Nanobody variants against a Biomphalaria Ras-associating domain-containing protein

The target, a Ras-associating domain-containing protein from Biomphalaria (possibly one domain of it): MADISRAEASKDGHIAARIIYPNGSQLKKQLPLVDRDGDDMTYGEIKKNLLAEQEPGLDPKSYYLVLIEENNCIMPDDAYIVDSLQQLLLKTPPTFTFQRK

The starting nanobody, numbered sequentially along its chain: QVQLQESGGGLVQAGGSLRLSCAASGNISSILGMGWYRQAPGKERELVASIILDVSITYADSVKGRFTISRDNAKNTVYLQMNSLKPEDTAVYYCAARLYGSGGGKFNGVEAYGYWGQGTQVTVSS

Predicted complex (target, then binder):
């Protein structure tokens, strides 16, 4: 774990993260920097996609996506993951979870 | 403020190689990524290659397999190794820097890059 530097985060435009879902499951995911249209990826779309994959019955609008290692900092839906990269790459890996609104 | 200084351009025969360098100075800690764009006469400026921290490297399809972007963090310098050069690669090559807080557009769009070098001419003769 100590030797897992920024290299694990880099997979051709993705950053590795651990995701803790509302149902308690924990999975490693590769979070994209870019959406399908070539635009900067937002945390709102990341949140929507993560829930759709693992808990499709949940409404993404009912949850905040939060970064645990930064005191459960809320990732605003309209913020871009590229603008967080310096902080995210300091984690091995960063951990996101969901807080009910 | 970020300043970018390109070097390494010149005249080379087809099939040859060149290595471009771009040294960054000023507020280095604000740099999210760097890239190379090129502009041939009468054409739009186009992406050649970009490198975003340690997480994303992108190449234009026309240069994949021939060009390699790399970075030396100790020197705050980005390189473009250009091999198997063709006359179609003739252009002014520009170094560009993307800063944190620039999100909201195309990931590799020119508008995402707020700082640009003066350009260095690359001419590939047949």
């Amino acid at each position: 774990m100590a030797d897992i530097s920024r290299a694990e985060a880099s997979k051709d435009g993705h950053i590795a993260a651990r995701i803790i879902y509302p149902n308690g499951s924990q999975l490693k995911k590769q979070l994209p920097l870019v959406d399908r249209d070539g635009d900067d990826m937002t945390y709102g779309e990341i949140k929507k996609n993560l829930l759709a994959e693992q808990e499709p019955g949940l409404d993404p609008k009912s949850y905040y996506l939060v970064l645990i290692e930064e005191n459960n900092c809320i990732m605003p839906d309209d913020a871009y993951i590229v603008d967080s990269l310096q902080q995210l790459l300091l984690k091995t890996p960063p951990t996101f979870t969901f807080q009910r609104k | 403020q970020v300043q970018l200084q390109e070097s390494g351009g010149g005249l080379v025969q087809a099939g040859g190689s060149l290595r471009l360098s771009c040294a960054a100075s000023g507020n280095i800690s604000s740099i999210l990524g760097m890239g190379w764009y090129r502009q041939a006469p009468g054409k739009e400026r186009e992406l050649v290659a970009s490198i975003i921290l340690d997480v994303s490297i992108t190449y234009a399809d026309s240069v994949k397999g021939r060009f390699t972007i790399s970075r030396d963090n100790a020197k705050n310098t980005v390189y473009l190794q250009m091999n198997s050069l063709k006359p179609e690669d003739t252009a002014v090559y520009y170094c560009a820097a993307r800063l944190y807080g620039s999100g909201g557009g195309k990931f590799n769009g020119v508008e995402a890059y707020g700082y640009w070098g003066q350009g260095t001419q690359v001419t590939v003769s047949s």

All structures and effects described here were computed, and none was confirmed by experiment.

G101K/F107D, in CDR3 of the starting nanobody, was predicted to diminish binding sharply. In the parent, the G101 backbone hydrogen-bonded to target D83, while F107 lay against target L33, V34 and V82 and made a backbone bond with G38. The variant could not be placed reliably. A charge facing that hydrophobic patch and the loss of a flexible glycine were both plausible causes. The parent was kept.

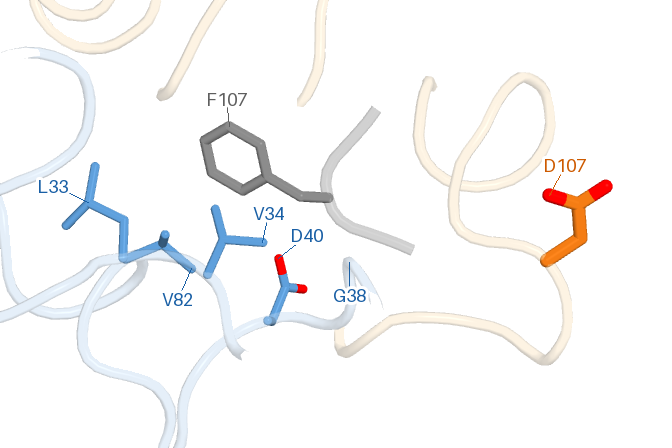
F107D overlaid on the parent's pose near target L33, V34, G38 and V82, with the old side chain gray, the new one orange and target residues blue. These views use one predicted model apiece and draw its polar contacts as dashes; some don't hold up in repeat predictions, and the text doesn't count them.

With V55L/S56A, in CDR2, the modelled interface improved. L55 kept valine's backbone bond with target G13 and its contacts with L33 and L89, and exchanged target S10 for L85. Position 56 only grazed the target before and after. Elsewhere, binder S29, Y100 and S102 gained contacts with target Q86, L85 and D83, respectively. Leucine may have filled the hydrophobic patch better, although the mutations were not separated. This variant became the parent.

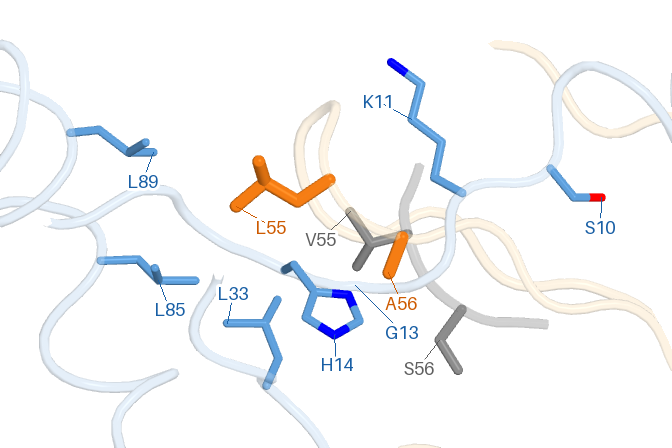
V55L/S56A beside target S10, K11, G13, L33, L85 and L89.

G101M was expected to hurt badly and was dropped. The parent's G101 backbone had bonded to target D83, whereas the variant had no dependable binding orientation. As a single mutation, it suggested that this part of CDR3 needed glycine's flexibility or lacked room for a long side chain, which also fitted the earlier lysine result.

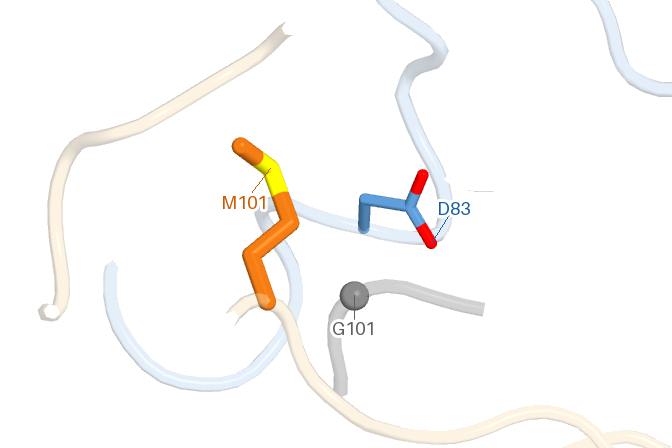
G101M next to target D83.

Y100P, one residue earlier in CDR3, made the modelled interface deteriorate severely. The tyrosine had rested against target L85 and Q86, and with proline no trustworthy complex emerged. Proline restricts the backbone and removes its amide hydrogen, so it may have distorted the stretch leading to target D83. The parent stayed.

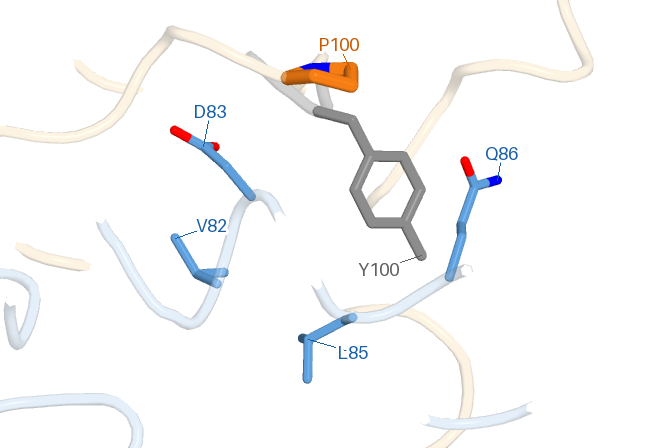
Y100P with target V82, D83, L85 and Q86.

S29D/S102V, spanning CDR1 and CDR3, was predicted to diminish binding greatly and was set aside. The backbones of S29 and S102 had bonded to target Q86 and D83, respectively. The variant's placement was too uncertain to reveal new contacts. A branched valine might have strained the CDR3 turn, but the aspartate could equally have been responsible.

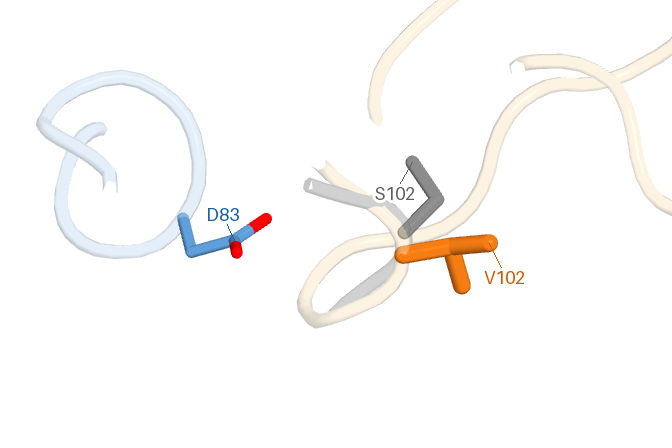
S102V near target D83.

D54S/R98Y was expected to hurt heavily. In the parent, the backbone of D54 in CDR2 bonded to target K11, and R98 in CDR3 formed a salt bridge with target D40. No reliable arrangement was found for the variant. Tyrosine could not supply arginine's positive charge, a likely cost, though a contribution from D54S remained possible. Neither mutation was kept.

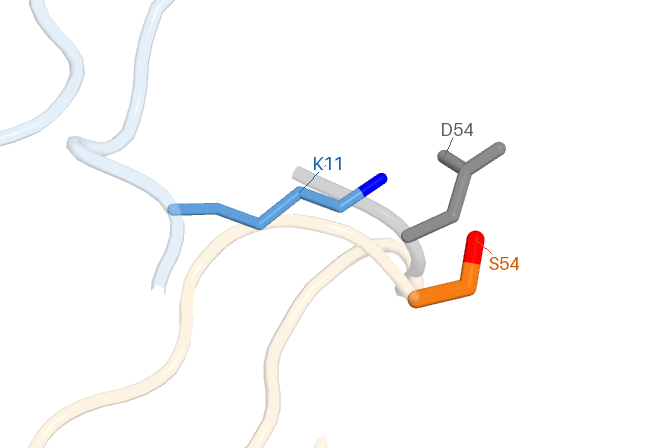
D54S overlaid on the parent's pose, with target K11.

Under A56F/Y100F, the modelled interface deteriorated drastically, and the parent was retained. A56 had only brushed target K11 and G13, while Y100 lay against target L85 and Q86. The variant had no credible placement. Adding a bulky ring in CDR2 seemed more disruptive than removing a hydroxyl in CDR3, but the contacts did not settle the matter.

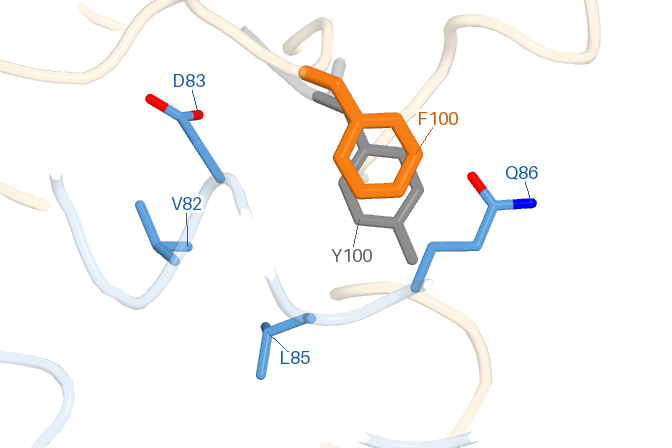
Y100F alongside target V82, D83, L85 and Q86.

L53E/Y113F was predicted to boost binding. In CDR2, L53 had touched target L85, and E53 reached both L85 and L89, presumably through the nonpolar part of its side chain. Position 113 in CDR3 made no lasting target contact with either residue. Binder L55 also gained target I15, and Y100 added a hydrogen bond to the backbone of target Q86. The benefit may have come from a subtle resettling of the loops and could not be assigned to either mutation. Both were carried forward.

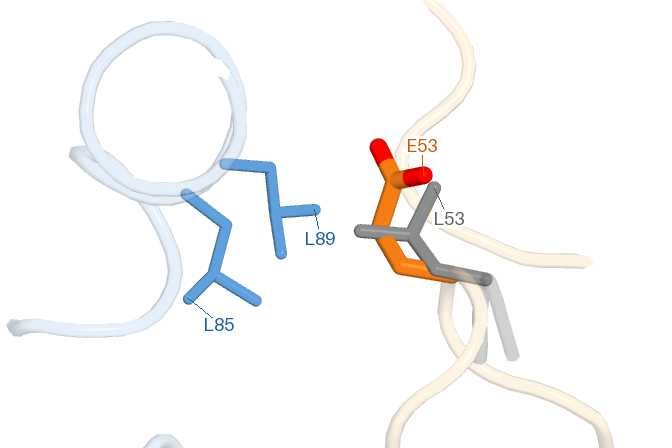
L53E beside target L85 and L89.

I51H/Y100Q left the modelled interface about as good as the parent's. Position 51 in CDR2 had no persistent target contact either way. Q100 gave up tyrosine's packing against target L85 but kept D83 and Q86, and it hydrogen-bonded to Q87 and the backbones of L85 and Q86. Binder I31 and E53 gained bonds to target Q86, and I57 to target K11. These polar contacts perhaps offset the lost ring, which appeared dispensable in this combination. The parent was unchanged.

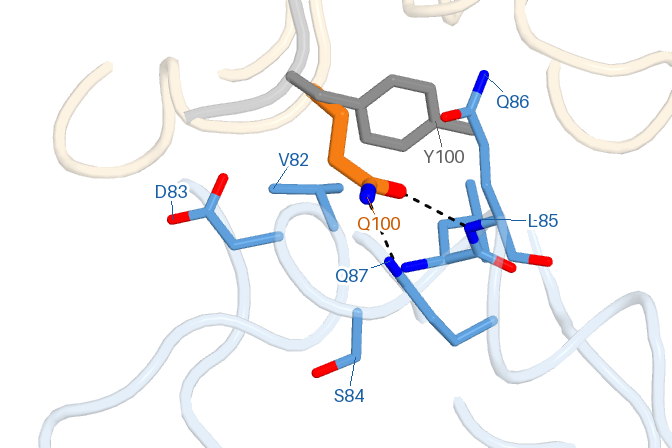
Y100Q among target D83, L85, Q86 and Q87.

G105N, in CDR3, was expected to help and gave the next parent. Asparagine preserved glycine's backbone hydrogen bonds to target D40, so the local contacts did not explain the gain. Farther away, binder I57 formed a backbone bond with target K11, and binder Y59 bonded to the backbone of target E8. A less flexible loop may have seated the whole nanobody more favorably.

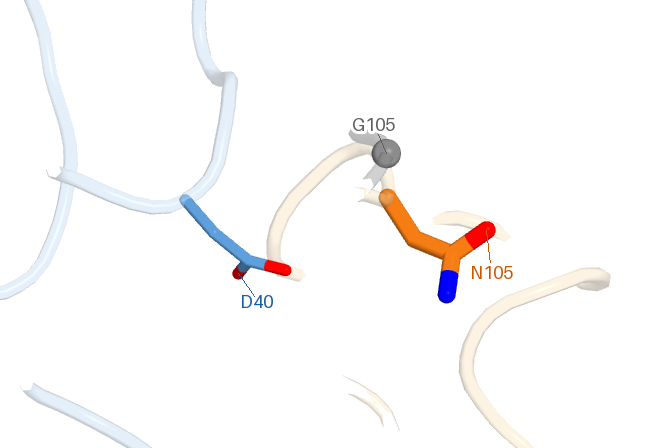
G105N next to target D40.

K106R made no appreciable difference to predicted binding. Both CDR3 residues formed a salt bridge with target D39 and a hydrogen bond to the backbone of D37, while packing moved from D39 to G38. Framework T68 also picked up target A7. Either long, positive side chain seemed to suit this acidic loop, and lysine was retained.

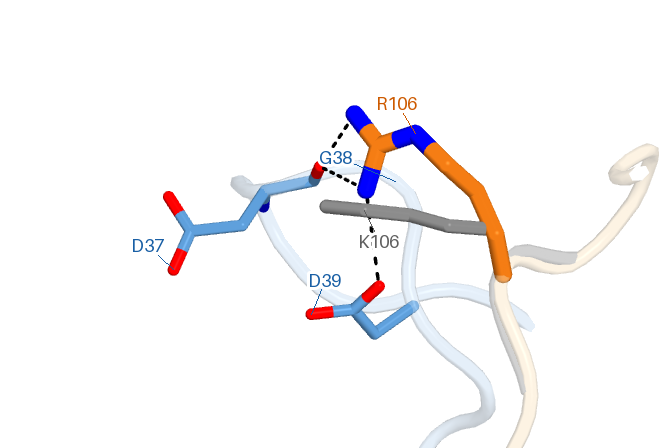
K106R with target D37, G38 and D39.

G104I/N105V caused a steep deterioration of the modelled interface and was discarded. Both parent residues had held target D40 through their backbones, and the variant could not be positioned with confidence. Adjacent side chains that branch close to the main chain may have prevented CDR3 from adopting the shape those bonds required.

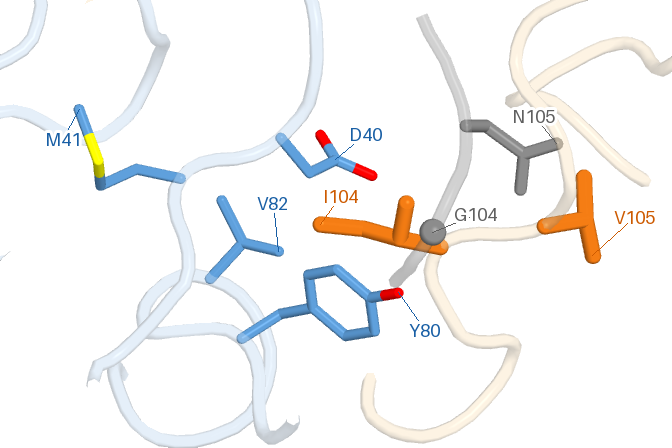
G104I/N105V overlaid on the parent's pose near target D40, M41, Y80 and V82.

For N105S/F107I, binding was predicted to diminish markedly. S105 only skimmed target D40, where asparagine had made backbone bonds. I107 lost phenylalanine's contacts with target L33, V34, V82 and G38, and binder D54 and I57 lost their bonds to target K11. Isoleucine is hydrophobic but may have lacked the ring's reach and shape, although the serine could have shared the blame. The parent stood.

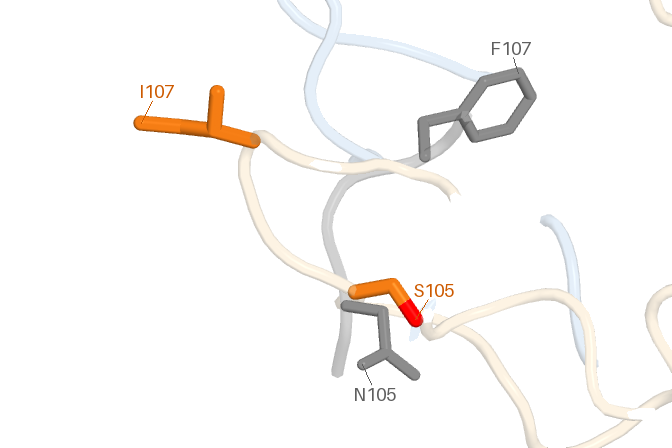
N105S/F107I, with the parent overlaid on the variant's pose.

L55V/N105D was expected to hurt considerably and was not adopted. V55 kept target G13, L33, L85 and L89 but no longer reached I15, and D105 kept the backbone bonds to target D40. Binder I57 lost target S10, and Y59 lost target E8. These changes looked modest for so large an effect. Repulsion between D105 and the target's acidic loop may have compounded the thinner packing.

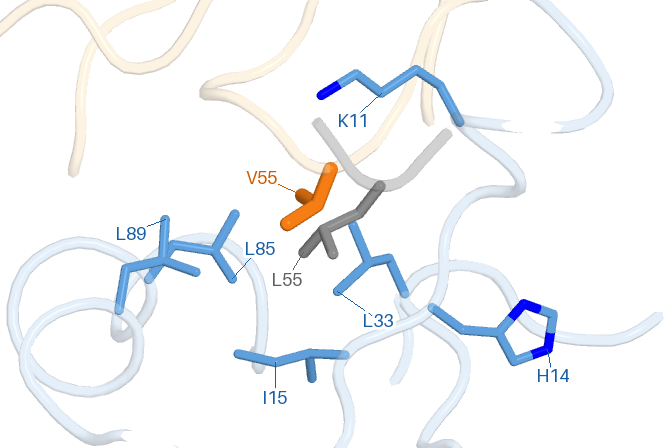
L55V among target I15, L33, L85 and L89.

With L32F, in CDR1, the modelled interface deteriorated. Leucine had contacted target V82, and phenylalanine touched both V82 and L85, but binder S29 lost its backbone bond to target Q86. The larger ring may have nudged CDR1 out of position, costing more than the added packing returned. Leucine stayed.

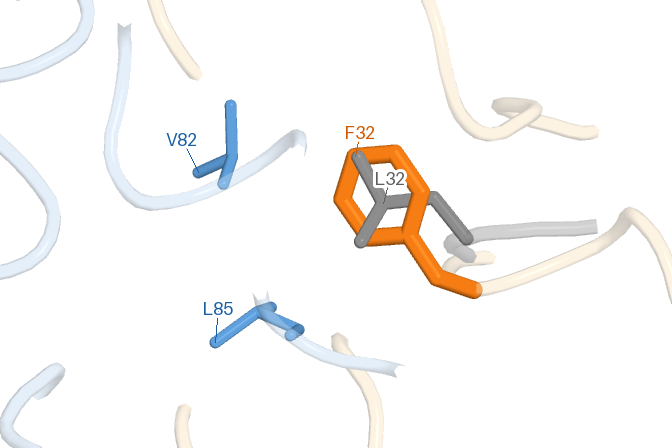
L32F beside target V82 and L85.

D54W/K106T was predicted to diminish binding substantially, and the parent was kept. W54 exchanged the backbone bond to target K11 for one to S10 and leaned on R6. T106 lost lysine's salt bridge to target D39 and its bond to D37. The nanobody shifted, with L55 gaining a bond to target S10 while I57 and Y59 let go of target K11 and E8. Both the added bulk and the missing positive charge could have driven that movement.

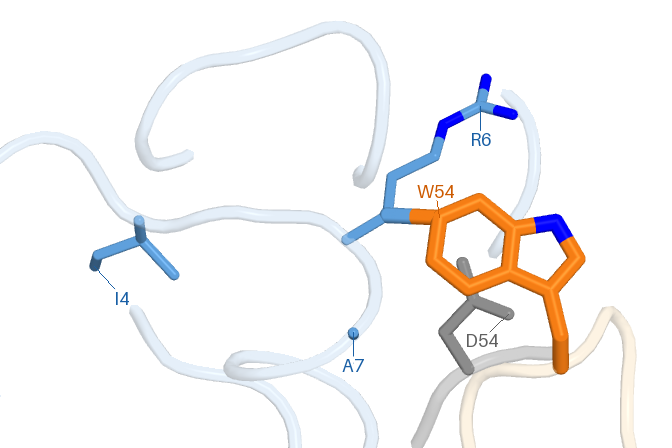
D54W near target I4, R6 and A7.

The best design overall was L53E/V55L/S56A/G105N/Y113F. Its interface was modelled with confidence, and it was predicted to bind far better than the starting nanobody.

Its sequence: QVQLQESGGGLVQAGGSLRLSCAASGNISSILGMGWYRQAPGKERELVASIIEDLAITYADSVKGRFTISRDNAKNTVYLQMNSLKPEDTAVYYCAARLYGSGGNKFNGVEAFGYWGQGTQVTVSS

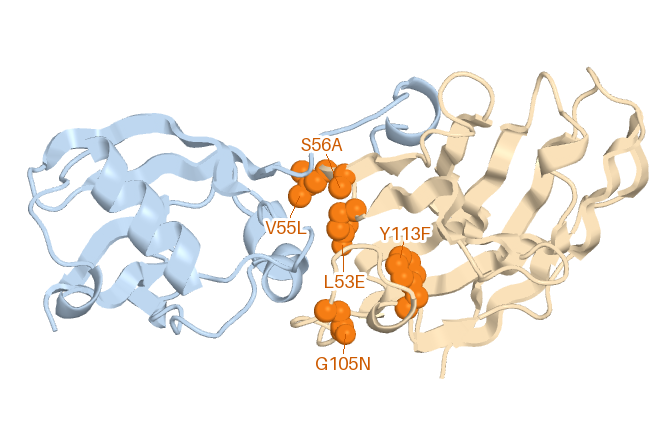
The whole final complex, with the target pale blue, the binder pale orange and side chains that differ from the start as orange spheres.

Taken together, the predictions favored a binder that covered the target's hydrophobic residues with well-fitted side chains: leucine at 55 against target I15, L33, L85 and L89, phenylalanine at 107 against target L33, V34 and V82, and leucine at 32 against target V82. Binder E53 and Y100 bordered this patch, and glutamine was tolerated at 100 alongside I51H. Nearby, binder D54, I57 and Y59 held the target loop from E8 to K11.

Against the target's acidic residues, the predictions favored positive side chains and a CDR3 backbone free to make hydrogen bonds. Binder R98 paired with target D40, and lysine or arginine at 106 with target D39. The small residues G101, S102 and G103 presented their backbones to target D83, while G104 and N105 did so to target D40, with asparagine preferred over glycine at 105.

The clearest things to avoid, each predicted to hurt alone, were methionine at 101, proline at 100 and phenylalanine at 32. Paired mutations argued more tentatively against branched residues at 102, 104 and 105, an acid at 105 or 107, bulky rings at 54 or 56, and giving up the F107 ring or the positive charges at 98 and 106.